# Mutating a nanobody against a predicted GNAT acetyltransferase

The target is a predicted GNAT superfamily acetyltransferase from Micromonospora, possibly a single domain of it: MSSEEQALVAEELIDSVERGRFELYRDGELVGWLYYTHLKPNRYALRHTEVESSHQHQGVAGAMVRRVFDEIRAREGTITAICPFVVEFLSRTTTYADLIDARHPGYSDRAAAESAQAKTGG

The starting nanobody, numbered sequentially rather than by an antibody scheme, is: QVQLQESGGGLVQAGGSLRLSCAASGSDFIISWMGWYRQAPGKQRELVAHSNNFGITEYADSVKGRFTISRDNAKNTVYLQMNSLKPEDTAVYYCNADAMDLNFRFYDYWGQGTQVTVSS

In silico complex, binder last:
């Protein structure tokens, strides 16, 4: 059984418009989700990333963010980076820099994003 | 609420330099774009220079090569170094900030303006 066969079966990203979140499934099981709001049509403020507790430390958040970015690119959309994980992810690569909304890019610093999240989430 | 405090304007002879500063204060906001517009008597307010929090800058063609915008995100402060000043640079210079609050609402804030006068 090749790793390509396992990768093809492993993951599906679903856009749950009703919940305002992208959902990552592995083998039919919901393993992570990423909440968003639209600042305007096709502009995605990526607010909050969660991973199902039993699937932590398995690379779920990173895999999900990549698929969300690929999906938003396919929609010809842009992102505003709010979620601290997304901010950190963007800081480590230039692969998705073209998706950052030029007018409203969001946080460029993870510490600032974390501070803001603490104030809103309590 | 964001408040903008400008400083650094004044009178200078042609060929001289000035440095403008603008500090944003307040809590619970991100400033995306911050920079300077100017307005001379009888003219429309025009962009001089802007910088966003990712380091992208915009300049009016009339100031390229002479003015440099820089930004300190930790202090929410923007600086405009104006070199080789000309009489046509005479104007009131306004700090402008485009900010997002914690509910993803966007607001433009403007300073009160600082006069720059360049004598020939």
């Amino acid at each position: 059984m090749s790793s390509e066969e396992q990768a093809l079966v492993a993951e599906e990203l679903i856009d749950s418009v009703e919940r305002g979140r992208f959902e990552l499934y592995r083998d039919g099981e919901l393993v992570g989700w990423l909440y968003y709001t639209h600042l305007k049509p096709n502009r995605y403020a990526l607010r909050h990333t969660e991973v199902e507790s039993s699937h932590q430390h398995q690379g779920v958040a990173g895999a999900m963010v990549r698929r969300v970015f690929d999906e938003i690119r396919a929609r010809e959309g842009t992102i505003t980076a709010i979620c601290p994980f997304v901010v950190e992810f963007l800081s480590r690569t230039t692969t998705y820099a073209d998706l950052i909304d030029a007018r409203h890019p969001g946080y460029s610093d993870r510490a600032a994003a974390e501070s803001a999240q603490a104030k809103t989430g309590g | 609420q964001v408040q903008l405090q400008e400083s650094g304007g004044g009178l200078v002879q042609a060929g001289g330099s000035l440095r403008l500063s603008c500090a944003a204060s307040g809590s619970d906001f991100i400033i995306s774009w911050m920079g300077w517009y100017r307005q001379a008597p009888g003219k429309q307010r025009e962009l001089v220079a802007h910088s966003n929090n990712f380091g992208i800058t915009e300049y009016a063609d009339s100031v390229k090569g002479r003015f440099t915008i820089s930004r300190d995100n930790a202090k929410n402060t923007v600086y405009l170094q104006m070199n080789s000043l000309k009489p046509e640079d005479t104007a009131v210079y306004y700090c402008n900030a485009d900010a997002m609050d914690l509910n993803f609402r966007f607001y433009d804030y403007w300073g009160q303006g600082t006069q720059v006068t360049v004598s020939s």

All structures and binding changes here are computed, not measured, and each outcome reflects how a predictive model rates the variant's interface.

## Round 1: I30F/N53P

The double mutation I30F/N53P is computed to be strongly unfavorable, and the model cannot place the variant on the target with confidence. In the starting nanobody, Ile30 in CDR1 rests against the target's Gly106 and Tyr107. Asn53 in CDR2 hydrogen bonds to the backbone of Gly106 and uses its own backbone to bond with the target's Ser108.

Proline has no polar side chain or backbone NH, and it restricts the shape of a loop, so it could disrupt both bonds. The two mutations arrive together, however, and this round says little about Phe30 itself. The starting design remains the parent sequence.

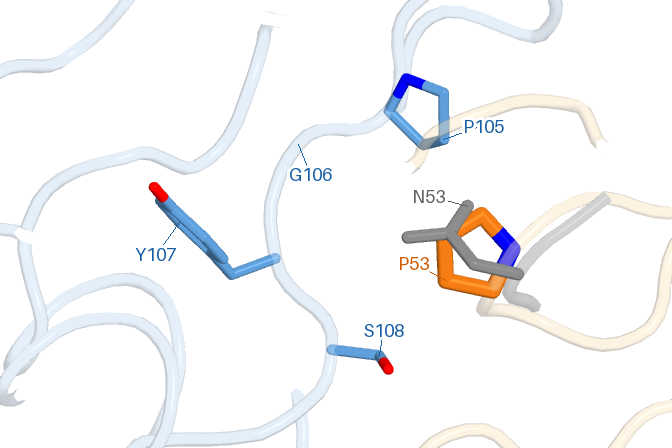
N53P beside target residues Pro105 to Ser108, with the old side chain in gray, the new one in orange and the target in blue. In every panel, a dashed line is a polar contact in that particular model; only those that persist from model to model count as bonds in the text.

## Round 2: D28G/F104Y

D28G/F104Y is computed to be unfavorable, with no reliable binding pose, and is dropped. Asp28 in CDR1 forms a salt bridge with the target's Lys119, which glycine cannot keep. Phe104 in CDR3 lies against the target's Leu39, Arg47 and Ile82, and tyrosine adds a hydroxyl that would need both room and a polar partner there. Either change could account for the decline.

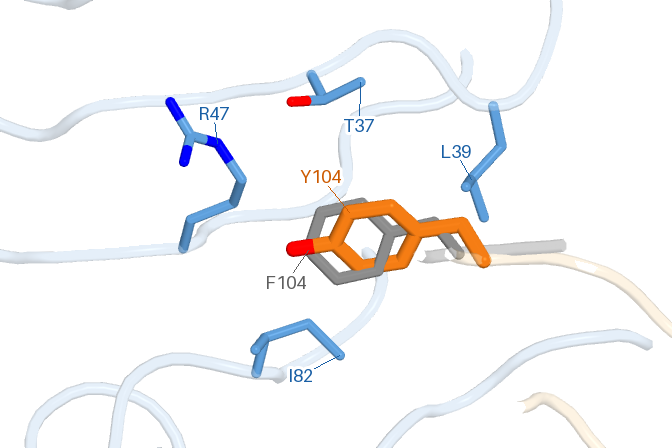
F104Y near the target's Thr37, Leu39, Arg47 and Ile82.

## Round 3: N53I

On its own, N53I is computed to be highly unfavorable, and the complex becomes uncertain. Isoleucine is close to asparagine in size, but it is nonpolar and branches next to the backbone. It cannot make the side-chain hydrogen bond to the target's Gly106, and it may also distort the CDR2 backbone that meets Ser108. This site appears to call for a polar group that fits closely against the target's loop, and Asn53 stays.

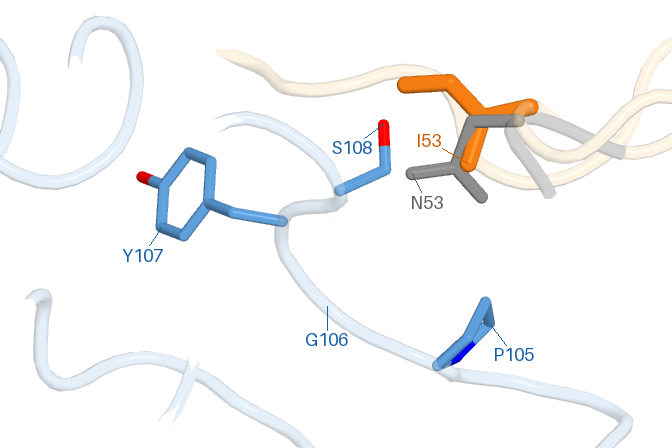
N53I alongside the target's Pro105, Gly106, Tyr107 and Ser108.

## Round 4: N53L/F54K

For N53L/F54K, the computed effect is again strongly unfavorable, with no dependable pose. Leucine, like isoleucine, lacks the amide of Asn53. Next door in CDR2, Phe54 spreads its ring across the target's Ile100, Pro105, Tyr107 and Ser108, and lysine would put a flexible, charged chain on that largely nonpolar patch. Both losses are plausible, but their shares cannot be separated. Neither mutation is kept.

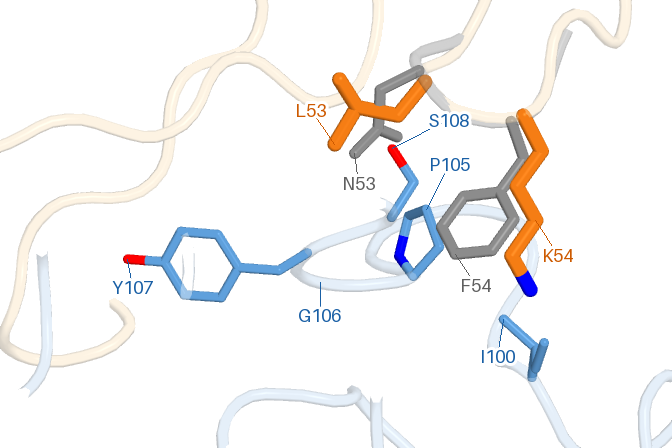
N53L/F54K laid onto the parent's pose, with the target's Ile100 and Pro105 to Ser108.

## Round 5: R105E

R105E is computed to be essentially neutral. Neither the original arginine nor the glutamate at this CDR3 position keeps a stable contact with the target, which probably explains why even a charge reversal goes unnoticed. A residue can sit between two interface residues, here the nanobody's Phe104 and Phe106, and still contribute little itself. The parent sequence is unchanged.

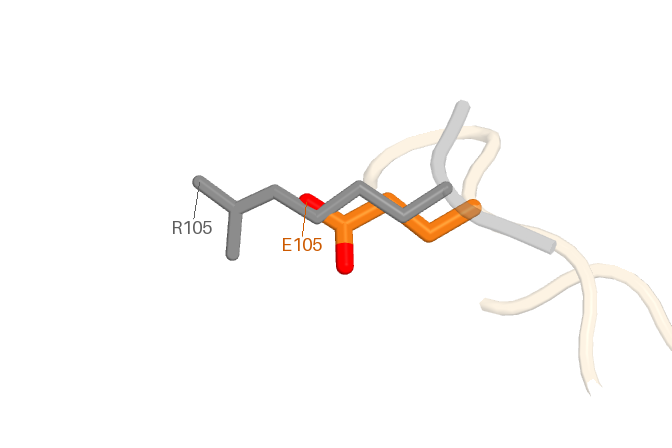
R105E, with no target residue close enough to be drawn.

## Round 6: I30Q/N52R

Combining I30Q with N52R is computed to be very unfavorable, and no convincing complex emerges. Glutamine replaces the hydrophobic surface that Ile30 presents to the target's Gly106 and Tyr107 with a flexible polar chain. Asn52 in CDR2 only grazes the target's Ala102 and Pro105, but a light contact does not guarantee spare room, and the much longer arginine may crowd that loop. The pair is discarded without revealing which mutation matters more.

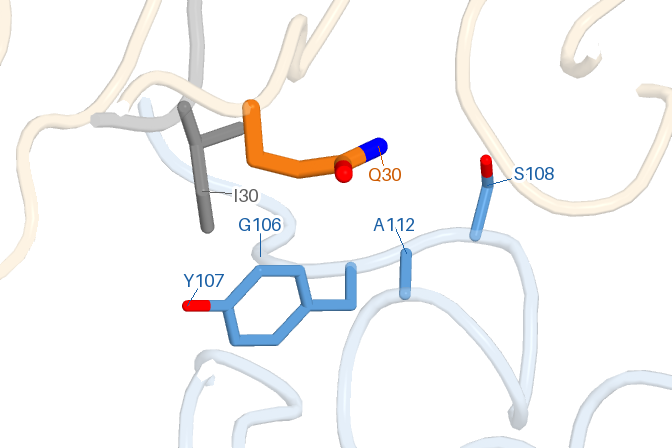
I30Q next to the target's Gly106, Tyr107, Ser108 and Ala112.

## Round 7: F104G

The single mutation F104G is computed to be sharply unfavorable, leaving the nanobody's placement in doubt. Glycine removes the whole side chain that lay against the target's Leu39, Arg47 and Ile82, and it makes CDR3 more flexible. The likely lesson is that this site needs nonpolar bulk, although a deletion cannot show which shape fits best. The parent sequence keeps Phe104.

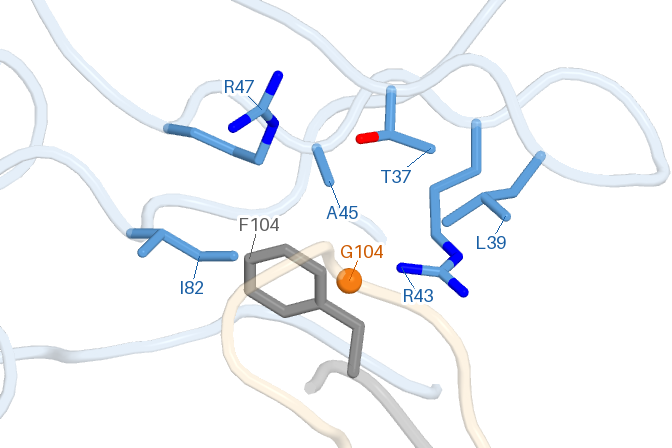
F104G with the surrounding target residues, including Leu39, Ala45, Arg47 and Ile82.

## Round 8: F104D

A strongly unfavorable result is also computed for F104D, which yields no trustworthy pose and is set aside. Aspartate might seem a natural partner for the target's Arg47, but arginine also offers a long hydrocarbon stem for packing, and the neighboring Leu39 and Ile82 are hydrophobic. A short carboxylate would cover little of this surface and would be costly to take out of water. One nearby opposite charge does not seem enough to justify it.

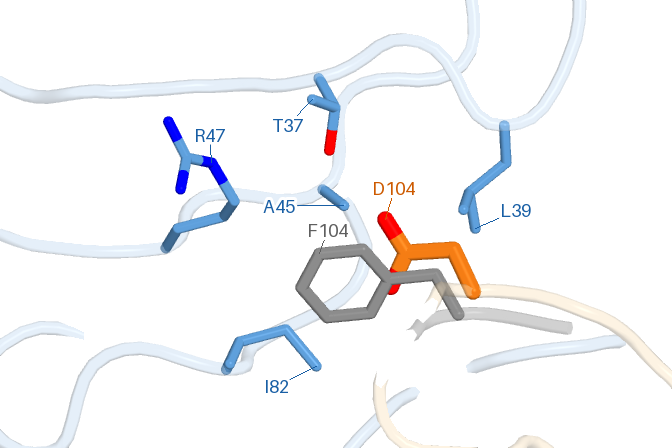
F104D laid onto the parent's pose, near the target's Thr37, Leu39, Ala45, Arg47 and Ile82.

## Round 9: I30Y

I30Y is computed to be favorable, and this variant becomes the parent sequence. Tyr30 keeps the contacts that isoleucine made with the target's Gly106 and Tyr107 and reaches further, to Ala112 in a helix. It also forms hydrogen bonds with the target's Ser108, at both backbone and side chain, and with Asp109.

Tyrosine seems to suit this spot because its ring preserves the packing while its hydroxyl can reach polar groups beyond. Other nanobody residues settle in too: Asn53 gains packing and another hydrogen bond with Ser108, and Met100 in CDR3 now touches Gly106. In hindsight, an aromatic ring fits at position 30, which makes Pro53 the likelier problem in round 1.

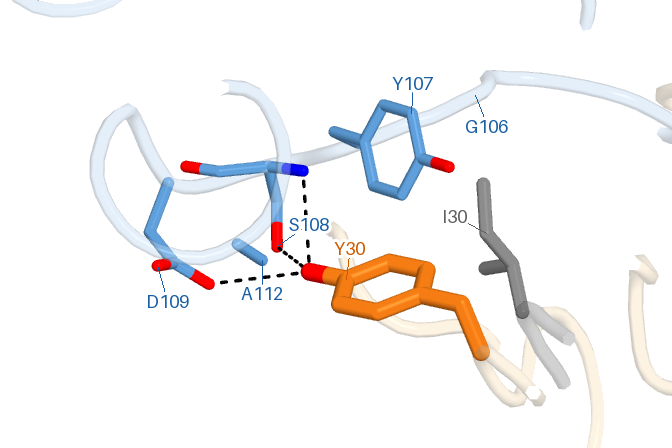
I30Y with the target's Gly106, Tyr107, Ser108, Asp109 and Ala112.

## Round 10: I56V/F104L

Added to the Tyr30 parent, I56V/F104L is computed to be strongly favorable, and both mutations are carried forward. Ile56 in CDR2 only brushes the target's Ala102, and the smaller valine has no lasting contact. In this parent, Phe104 packs against just the target's Ile82, whereas Leu104 reaches both Ile82 and Arg47.

Leucine retains the nonpolar bulk that glycine and aspartate lacked, and its branched shape may nestle here better than a flat ring. That makes F104L the more obvious candidate, but neither mutation is tested alone, and the small shift in contacts does not fully explain so large a gain.

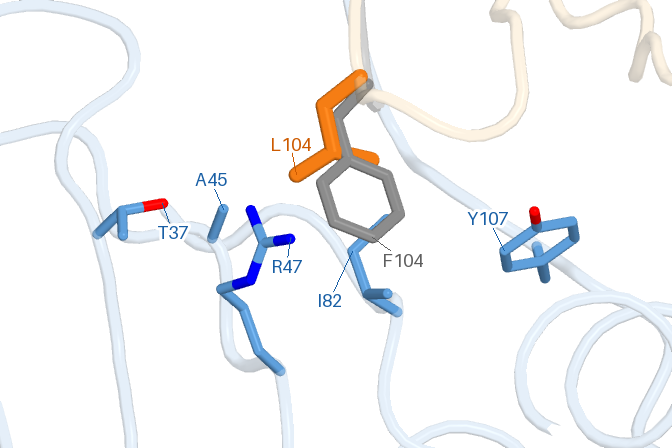
F104L among the target's Thr37, Ala45, Arg47, Ile82 and Tyr107.

## Round 11: F54A

F54A is computed to be markedly unfavorable, and the model loses confidence in the complex. Alanine's methyl group cannot span the target's Ile100, Pro105, Tyr107 and Ser108 as the phenyl ring does. Because this mutation is made alone, it points to Phe54 as an anchor that the rest of the interface cannot make up for. The parent sequence retains it.

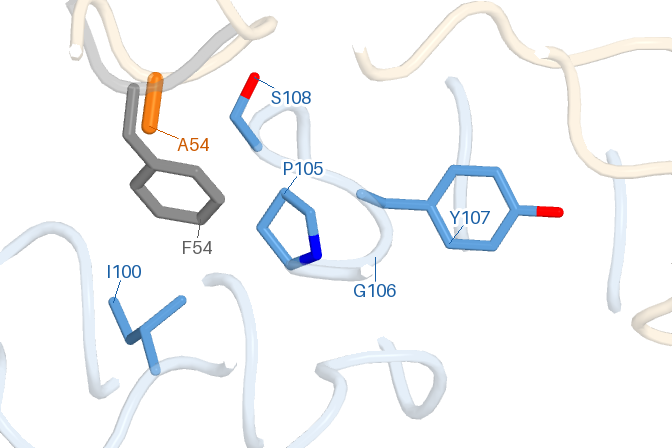
F54A facing the target's Ile100 and Pro105 to Ser108.

## Round 12: W33E/M100L

The pair W33E/M100L is computed to be strongly unfavorable and is not kept. Trp33 in CDR1 hydrogen bonds to the backbone of the target's Ala102 and packs against Arg103. Glu33 still touches Arg103 and adds a salt bridge to it, but gives up the backbone bond. Leu100 contacts the same target residues as Met100: Ile82, Gly106 and Tyr107.

Elsewhere in the nanobody, Asp98 in CDR3 loses its own salt bridge to Arg103, and Tyr30 loses its packing on Gly106. New contacts from His50 to Arg103, and from Asn52 to Ala102 and Pro105, do not rescue the variant. The new salt bridge thus seems merely to replace an existing one, at the cost of a large ring. This casts suspicion on W33E, though M100L cannot be cleared.

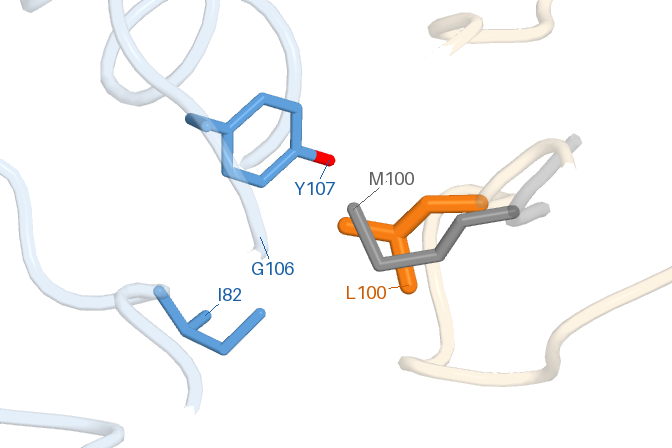
M100L against the target's Ile82, Gly106 and Tyr107.

## Round 13: D108S

Little change is computed for D108S. In the parent sequence, the nanobody's Asp108 in CDR3 forms a salt bridge with the target's Arg103, while serine makes no persistent contact. The bridge appears dispensable, perhaps because the nanobody's Asp98 also pairs with that arginine. With nothing gained, Asp108 stays.

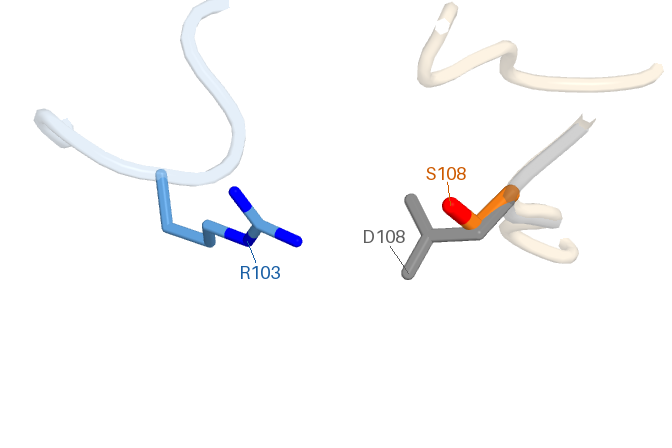
D108S near the target's Arg103.

## Round 14: F54Y

F54Y is computed to be neither favorable nor unfavorable. Tyrosine preserves the ring's packing on the target's Ile100, Pro105, Tyr107 and Ser108 and adds a hydrogen bond to the backbone of Tyr107. The nanobody's Asn52 also gains a bond to the backbone of the target's Ala102.

Extra hydrogen bonds need not improve predicted binding, since the groups involved must first give up their bonds to water. Read alongside F54A, this suggests that the ring is what counts. Phe54 remains in the parent sequence.

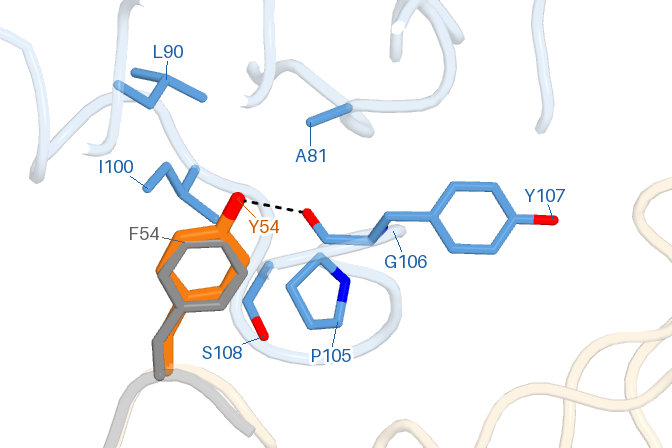
F54Y with nearby target residues, including Leu90, Ile100, Pro105, Tyr107 and Ser108.

## Round 15: L104I

With L104I, computed binding is about the same, so leucine is retained. Isoleucine keeps the packing against the target's Ile82 but not against Arg47. The site seems to accept either medium-sized aliphatic side chain, and the Arg47 contact is therefore unlikely to be the whole reason for the gain in round 10.

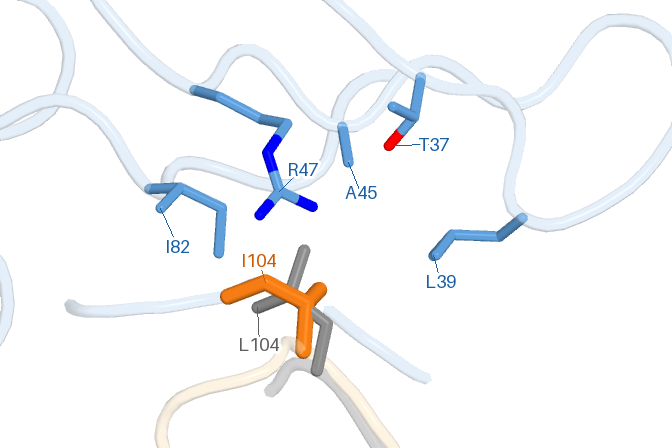
L104I near the target's Thr37, Leu39, Ala45, Arg47 and Ile82.

## The resulting design

The best design overall is the variant from round 10, which carries I30Y/I56V/F104L. It is computed to be far more favorable than the starting nanobody, and its interface is predicted with confidence.

Its sequence is: QVQLQESGGGLVQAGGSLRLSCAASGSDFYISWMGWYRQAPGKQRELVAHSNNFGVTEYADSVKGRFTISRDNAKNTVYLQMNSLKPEDTAVYYCNADAMDLNLRFYDYWGQGTQVTVSS

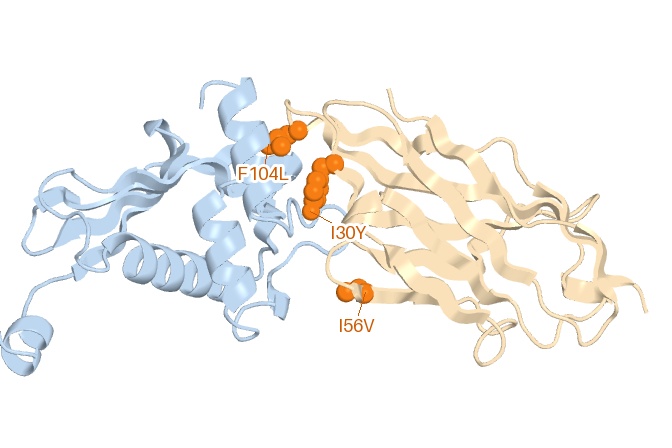
The whole complex, with the target in pale blue, the nanobody in pale orange and the side chains changed by I30Y/I56V/F104L as orange spheres.

## What the predictions favor against this target

The modelled interface centers on the target's loop from Ala102 to Ser108, where the predictions favor rings for packing and well-placed polar groups for the backbone. Tyrosine at nanobody position 30 provides both, covering Gly106 and Tyr107 while bonding to Ser108. Position 53 is best left as asparagine, and position 54 needs an aromatic ring, either phenylalanine or tyrosine. Trp33 and Asp98 together hold the target's Arg103 and are worth keeping, though neither is tested alone.

In CDR3, the predictions favor leucine or isoleucine at position 104, against the target's Ile82. The nanobody's Met100, Leu102 and Phe106 supply further packing, and its Asp28 pairs with the target's Lys119, but their individual importance is unresolved. Nanobody positions 105 and 108 tolerate the changes tried.

The predictions argue against stripping the side chain at position 54 or 104, putting a nonpolar residue at 53, or placing an acid at 104 just because an arginine is near. An added salt bridge or hydrogen bond is no guarantee of better predicted binding, and the one that accompanies a gain here comes with the existing packing preserved.